# Side-chain swaps in a minibinder against an Allokutzneria anti-sigma factor antagonist

A tryptophan stands out from one helix of the anti-sigma factor antagonist of Allokutzneria, offering a broad aromatic face amid leucines, valines and short loops. The binder modelled against this site is a three-helix protein of 79 residues. Every structure and binding outcome described here is computed rather than measured.

Target sequence: MSVDPLTVTARAEDDRWLVAFSGPVDLATRAPFTAALDRAAERGERAVVLDLTAVTFMGSTALWGLVRLHQRLREQNRDLRLVAAHDAVLLPLRVTGLDAEFAVTAP

Starting binder: SEEEERKKNVRELAKEFRDSASRREIEQAISLFDFLLERAKKNVDFDDPKSVKAYLRIKREMSEVKRALLKILDEMSNQ

In silico complex, binder last:
């Protein structure tokens, strides 16, 4: 059984750092996910926008990473927004109650 | 195998914590996993198979990572 890759693209747009993910975010793909979140935290834009619309699975380490990023950005007076539409992301967020903690918008 | 790869990934994540995290940071990670798992127990919709699948996956992964982190804390206490 092969592990599907996680692909990451990022760009600055106005005062936002936009990061788009495609593929699963799980234990096997945690390294590129974590690196992308760390890079976003090291940026200076007022808002970080994570486009999760092409994410096919979101595991516990992804949820932990998102909580930590949110805390870091809040300490920096910066905003975090998640763009999501599919159950692969929305169900883990709802089940953990994190949908009430994050700004989650449809694309 | 998929299970062997998952166990390897859990060990590698635990090693990352041991190599770069303080006892307090490991305790904070465990506390966050406990908090999220407890909320997931309350929020899961057992009448919705997709909700159950998401819950069981989260439960398995968080439990495996938490168990590995607790072992690290125990090792720290014995040194």
């Amino acid at each position: 059984m092969s592990v599907d890759p996680l692909t990451v693209t990022a760009r600055a747009e106005d005062d936002r750092w936009l990061v788009a993910f495609s593929g699963p975010v799980d234990l096997a793909t945690r390294a590129p996910f974590t690196a992308a979140l760390d890079r976003a935290a090291e940026r200076g834009e007022r808002a970080v926008v994570l486009d999760l619309t092409a994410v096919t699975f979101m595991g516990s380490t992804a949820l932990w990473g998102l909580v930590r990023l949110h805390q870091r950005l809040r300490e920096q007076n910066r905003d975090l927004r998640l763009v999501a539409a599919h159950d692969a992301v929305l169900l883990p967020l709802r089940v953990t109650g994190l949908d009430a903690e994050f700004a989650v918008t449809a694309p | 195998s998929e299970e062997e790869e998952r166990k390897k990934n859990v060990r590698e994540l635990a090693k990352e914590f041991r190599d770069s995290a303080s006892r307090r940071e490991i305790e904070q990670a465990i506390s966050l996993f406990d908090f999220l798992l407890e909320r997931a127990k309350k929020n899961v919709d057992f009448d919705d198979p997709k909700s159950v699948k998401a819950y069981l996956r989260i439960k398995r992964e968080m439990s495996e990572v938490k168990r590995a982190l607790l072992k690290i804390l125990d090792e720290m206490s014995n040194q």

The binder's first helix lies by target L27 and R30, its second runs from target W64 to V95, and its third passes target F57 and S60. Each variant is built on, and compared with, the working design, the best one up to that point.

## K to A at position 53, I to L at position 58

In the binder's third helix, K53 has no lasting contact with the target, while I58 rests on target P92. If the binder is given both swaps, it is predicted to bind better, and this variant becomes the working design. A53 stays clear, but L58 adds target G59 and L63. Leucine's more distant branch may fit this surface better, although neither swap is tested alone.

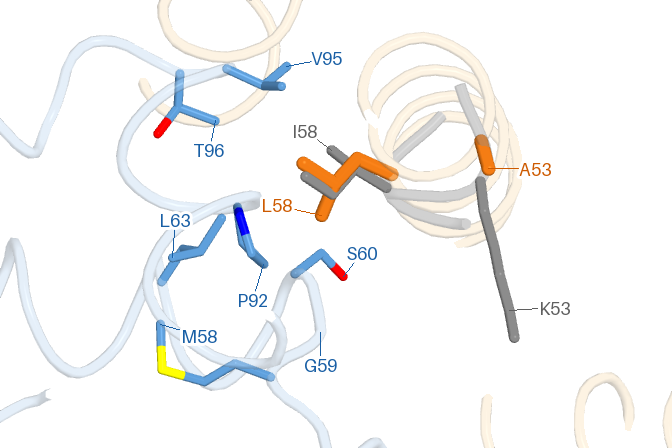
Binder swaps I to L at position 58 and K to A at position 53, shown with target G59, L63 and P92, with old side chains gray, new ones orange and target residues blue. Dashes in these pictures mark polar contacts in a single prediction; the text goes by what most predictions agree on, which may be fewer bonds.

## L to M at position 58, M to F at position 62

Binder L58 meets target G59, L63 and P92, and binder M62 meets target S60. Once both are replaced, binding is expected to decrease sharply. The methionine keeps target L63 but trades G59 and P92 for V95 and T96, while the phenylalanine stays on S60. Either a poorer fit at 58 or added bulk at 62 could be responsible.

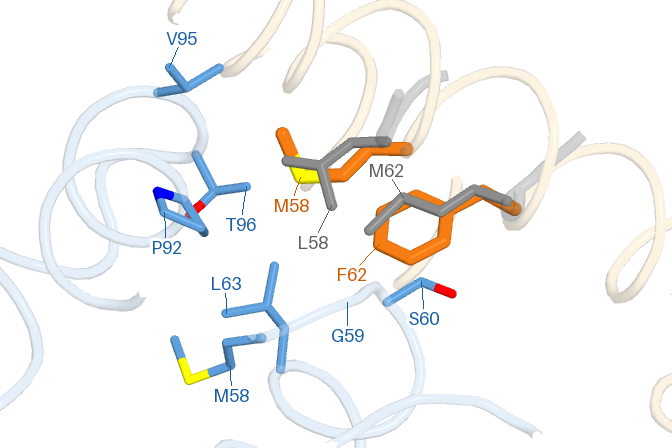
Binder positions 58 (L to M) and 62 (M to F), with target S60, L63, V95 and T96.

## A to W at position 40, R to V at position 57, M to Y at position 62

Binder A40, R57 and M62 touch target V95, F57 and S60, respectively. With these swaps, the modelled binder holds the target far less firmly. No reliable pose emerges, so the cause is uncertain, though tryptophan may overfill a space that suits alanine.

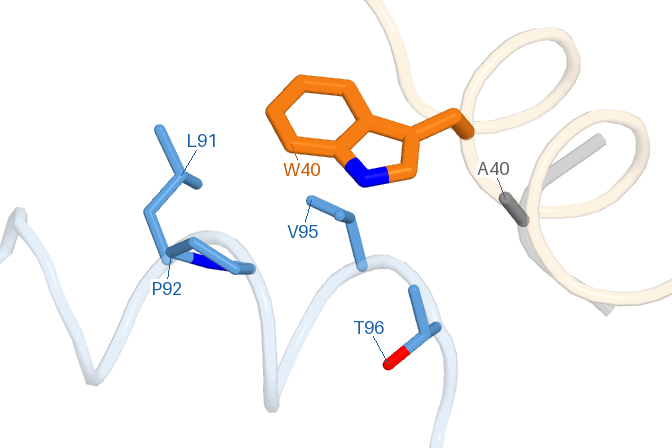
A to W at binder position 40, with target L91, V95 and T96.

## R to W at position 6, L to I at position 36, N to Q at position 43

Binder R6 grazes target L27, L36 lies against target T96 and L98, and N43 hydrogen-bonds to the target's V95 backbone. Introduced together, the swaps give a predicted affinity that is badly compromised. The binder cannot be placed with confidence, so contacts cannot identify the harmful change.

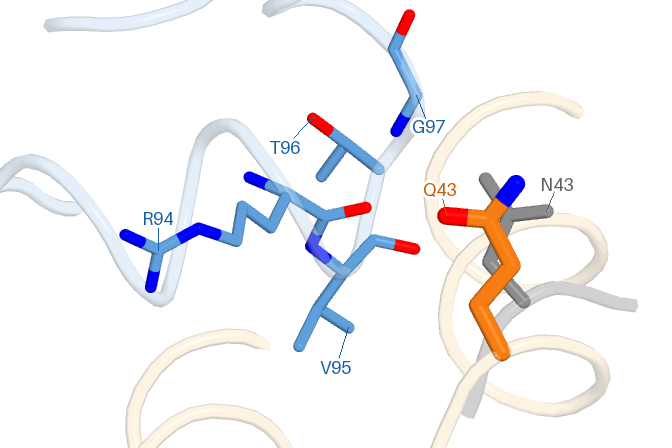
N to Q at binder position 43, with target R94 to G97.

## L to F at position 58

Binder L58 sits among target G59, L63 and P92. The phenylalanine variant is predicted to bind much worse. Its ring meets target S60, L63 and T96, and binder L36 loses T96. Both side chains are nonpolar, so the difficulty is probably size and shape.

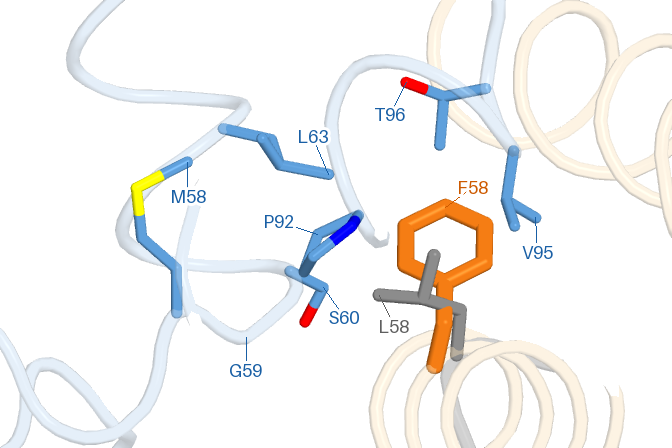
L to F at binder position 58, with target G59, S60, L63, P92 and T96.

## E to K at position 12, R to F at position 57

Binder E12 only brushes target R30, and binder R57 leans on target F57. The swaps leave the predicted hold about as it was, and are not kept. K12 makes no steady contact, while the new ring takes over against target F57, suggesting that this contact needs nonpolar surface more than charge.

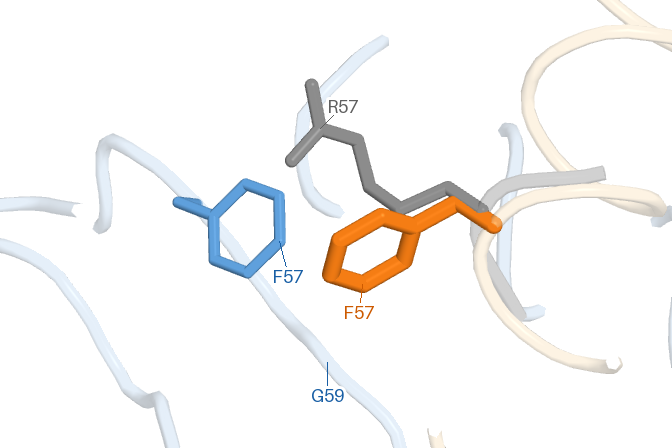
R to F at binder position 57, with target F57 and G59.

## L to F at position 36, R to A at position 57

Binder L36 contacts target T96 and L98, and binder R57 covers target F57. If the binder is given these swaps, it is predicted to bind worse. F36 additionally reaches target L63 and V67, but A57 scarcely reaches target F57. The ring may crowd the interface, or the alanine may surrender more than the ring gains.

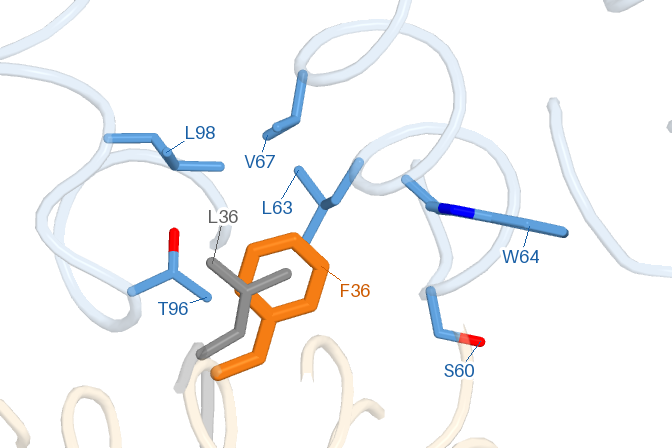
L to F at binder position 36, with target L63, V67, T96 and L98.

## L to I at position 32

L32, in the binder's second helix, lies on target W64 and V67. Once it becomes isoleucine, binding is expected to increase, and the swap enters the working design. I32 keeps both partners and adds target R68, while binder F35, L36 and R39 gain target L98, L63 and T96, respectively. Branching nearer the backbone may seat the helix better, outweighing losses that include binder N43's hydrogen bond and binder K50's salt bridge to target D87.

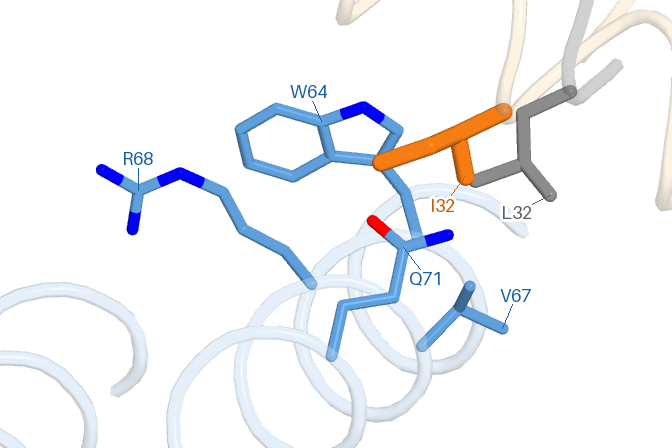
L to I at binder position 32, with target W64, V67 and R68.

## R to D at position 6, N to S at position 43, L to Y at position 58

Binder R6 skims target L27, N43 touches target V95, and L58 now meets target G59, S60 and L63. With the swaps, the modelled hold is far less firm. D6 remains marginal, while S43 and Y58 hydrogen-bond to the target backbone at G97 and M58. The second helix loses contacts with target T96 and L98, perhaps because another ring at 58 displaces it.

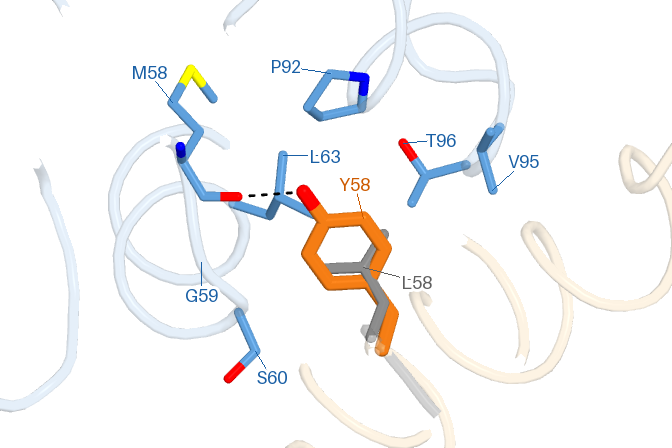
L to Y at binder position 58, with target M58 to S60, L63 and P92.

## L to V at position 36

Binder L36 now spans target L63, W64, T96 and L98. Introduced here, valine gives a predicted affinity that is reduced. It retains only T96, and is presumably too short to bridge this largely nonpolar patch.

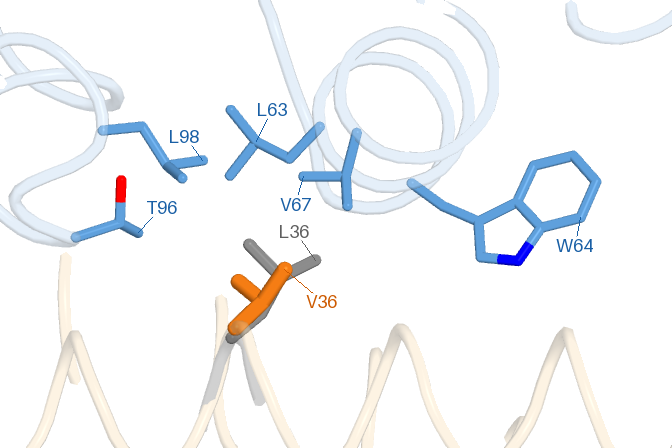
L to V at binder position 36, with target L63, W64, T96 and L98.

## A to N at position 29, R to L at position 57, M to L at position 62

Binder A29, R57 and M62 rest against target W64, F57 and S60, respectively. This variant is expected to bind worse. All these contacts persist, and N29 adds a hydrogen bond to target W64, so the contacts do not explain the decline.

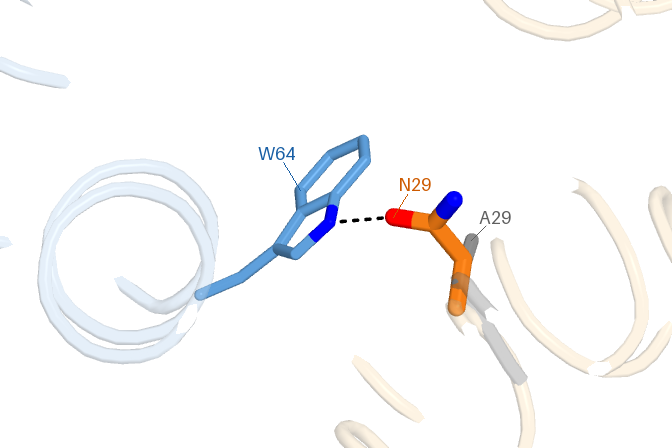
A to N at binder position 29, with target W64.

## L to K at position 58

Binder L58 nestles against target G59, S60 and L63. Lysine leaves the predicted hold much looser, with no dependable pose. A likely reason is the cost of burying a charge against this uncharged surface.

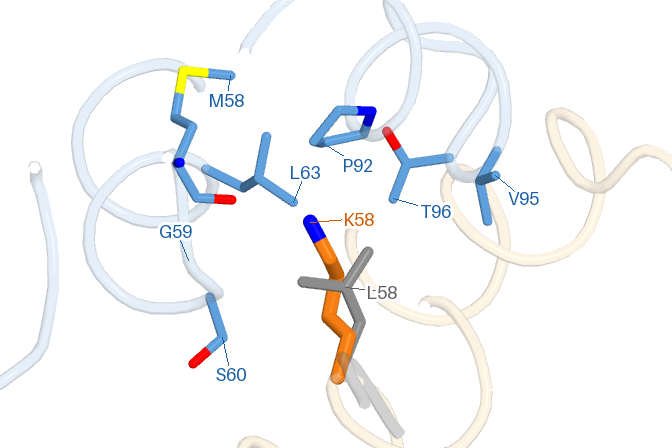
L to K at binder position 58, laid onto the earlier design's pose, with target G59, S60 and L63.

## F to L at position 33, V to Y at position 44, E to Q at position 61

Binder F33 touches target W64, V44 grazes target V95, and E61 contacts target L27 while hydrogen-bonding to the side chain and backbone of target S60. If given these swaps, the binder is predicted to bind worse. L33 stays on W64, Y44 remains peripheral, and Q61 keeps the hydrogen bonds but loses L27. The missing aromatic ring or the missing charge could each weaken the interface.

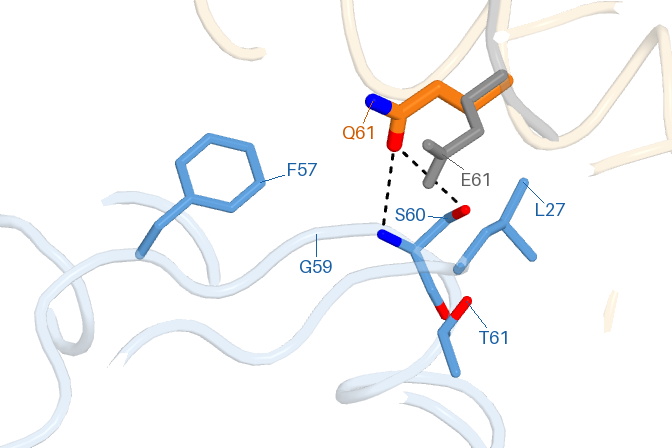
E to Q at binder position 61, with target L27, G59 and S60.

## F to Y at position 35, L to A at position 58

Binder F35 meets target L98, and binder L58 meets target G59, S60 and L63. Once both are swapped, binding is expected to fall steeply. Y35 shifts to target V67, and A58 loses steady contact altogether. The space left by leucine is a plausible cause, though tyrosine may contribute.

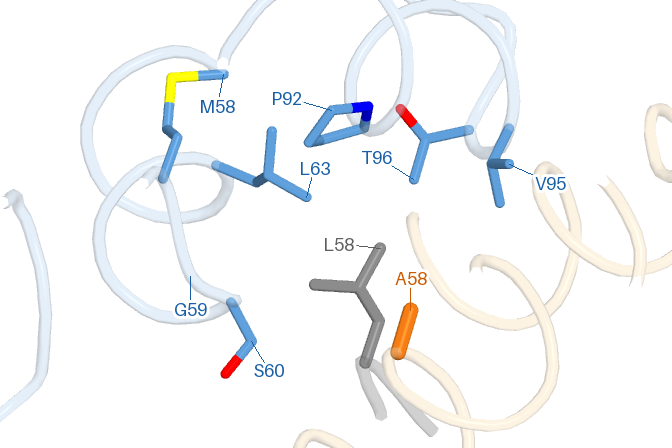
L to A at binder position 58, with target G59, S60 and L63.

## A to Q at position 29, F to S at position 35, S to A at position 51

Binder A29 touches target W64, F35 touches target L98, and S51 brushes target L91 and V95. With these swaps, the modelled binder holds about as firmly, and the working design stands. Q29 keeps W64, A51 stays marginal and S35 loses contact. The ring at 35 seems dispensable, unless new contacts from binder A40 and V44 to target V95 compensate.

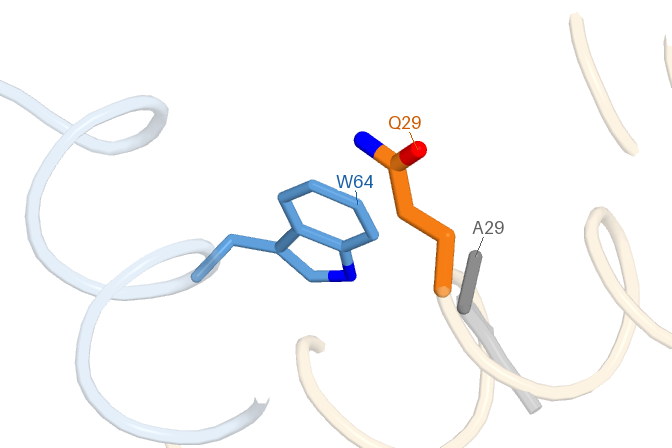
A to Q at binder position 29, with target W64.

## E to P at position 16, R to H at position 57

Binder E16 forms a salt bridge with target R30, and binder R57 lies along target F57. Introduced together, the swaps give a severely compromised predicted affinity. P16 touches R30 without pairing its charge, and H57 makes no steady contact. Proline, lacking a backbone NH, may also distort the first helix.

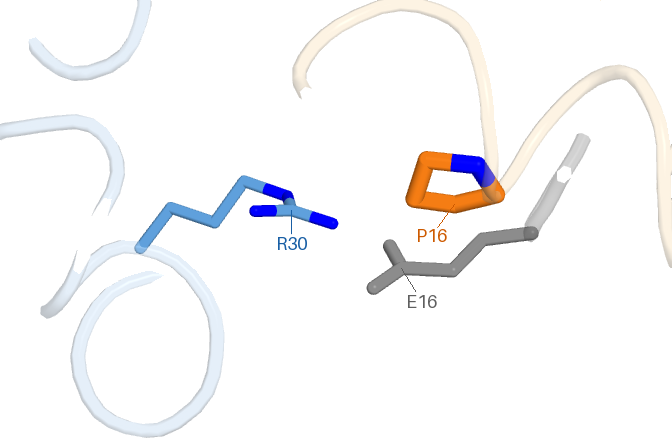
E to P at binder position 16, with target R30.

## N to D at position 9, V to I at position 10, L to R at position 13

In the first helix, binder N9 contacts target L27, V10 barely reaches it, and L13 rests on target R30. This variant is predicted to bind far worse. D9 loses contact, I10 stays marginal, and R13 moves to target L27 and A28. Binder E16's salt bridge also disappears, possibly because the new arginine repels target R30.

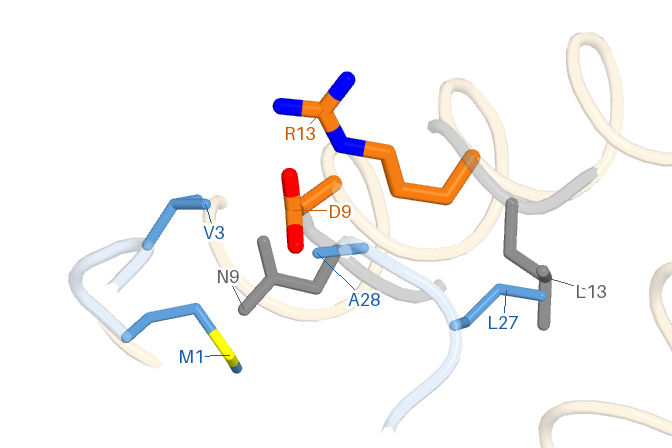
Binder positions 13 (L to R) and 9 (N to D), the old binder laid onto the new pose, with target L27 and A28.

## S to M at position 51

Binder S51 lies just within reach of target L91 and V95. Methionine leaves the predicted hold essentially as it was, and is not kept. It reaches target R94 and V95, but binder F35 and R39 lose target L98 and T96, so gains and losses may cancel.

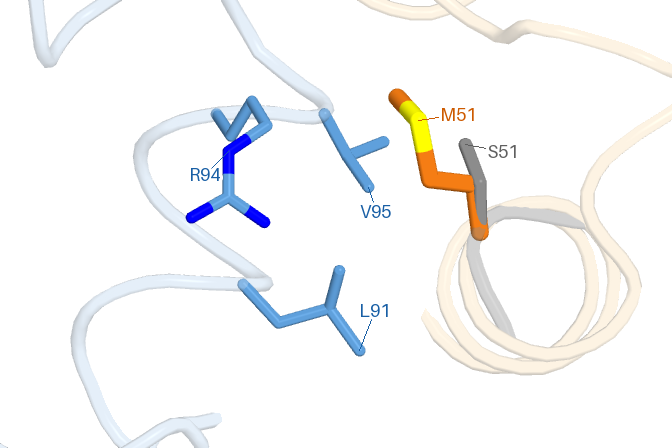
S to M at binder position 51, with target L91, R94 and V95.

## N to H at position 43, K to E at position 50, E to M at position 64

Binder N43 touches target V95, K50 grazes target L91, and E64 has no lasting contact. If given these swaps, the binder is expected to bind better, and they join the working design. H43 settles against target T96 and G97, M64 stays clear, and E50 lies near the like-charged target D87. The histidine's fit is a plausible source of the gain, but no variant isolates it.

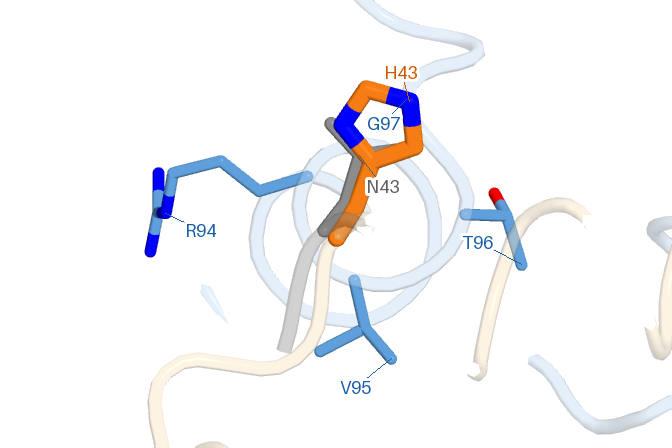
N to H at binder position 43, with target V95, T96 and G97.

## The resulting design

This last variant is the best overall, predicted to bind far better than the start and modelled with a confident interface. It carries I32, H43, E50, A53, L58 and M64.

Final binder: SEEEERKKNVRELAKEFRDSASRREIEQAISIFDFLLERAKKHVDFDDPESVAAYLRLKREMSMVKRALLKILDEMSNQ

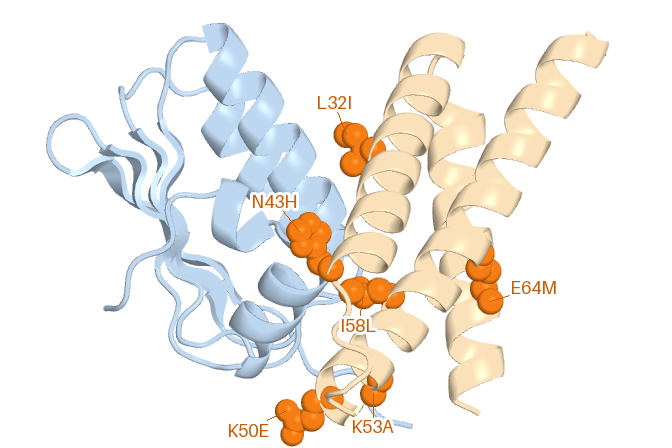
The whole final complex, with the target pale blue, the binder pale orange and side chains that differ from the start as orange spheres.

## What the target wants from a binder

The predictions favor a core of well-fitted aliphatic side chains. Binder position 58 prefers leucine against target G59, S60 and L63, where phenylalanine or lysine alone is very costly. Position 32 prefers isoleucine against target W64, V67 and R68, and position 36 needs leucine's reach between target L63, W64 and T96. Binder A29 and F33 complete the cover of W64.

Around this core, the favored design pairs binder E16 with target R30, hydrogen-bonds binder E61 to target S60, and sets binder R39 and H43 against target T96 and G97, with R39 also forming a salt bridge to target E101. Binder position 57 appears to accept arginine or phenylalanine against target F57, while positions 35 and 51 seem more forgiving.

The predictions disfavor rings, charge or a much smaller residue at binder position 58, a shorter residue at 36 and, less certainly, proline at 16 or arginine at 13. Added contacts and hydrogen bonds do not by themselves improve predicted binding, which seems to depend more on how well the core fits.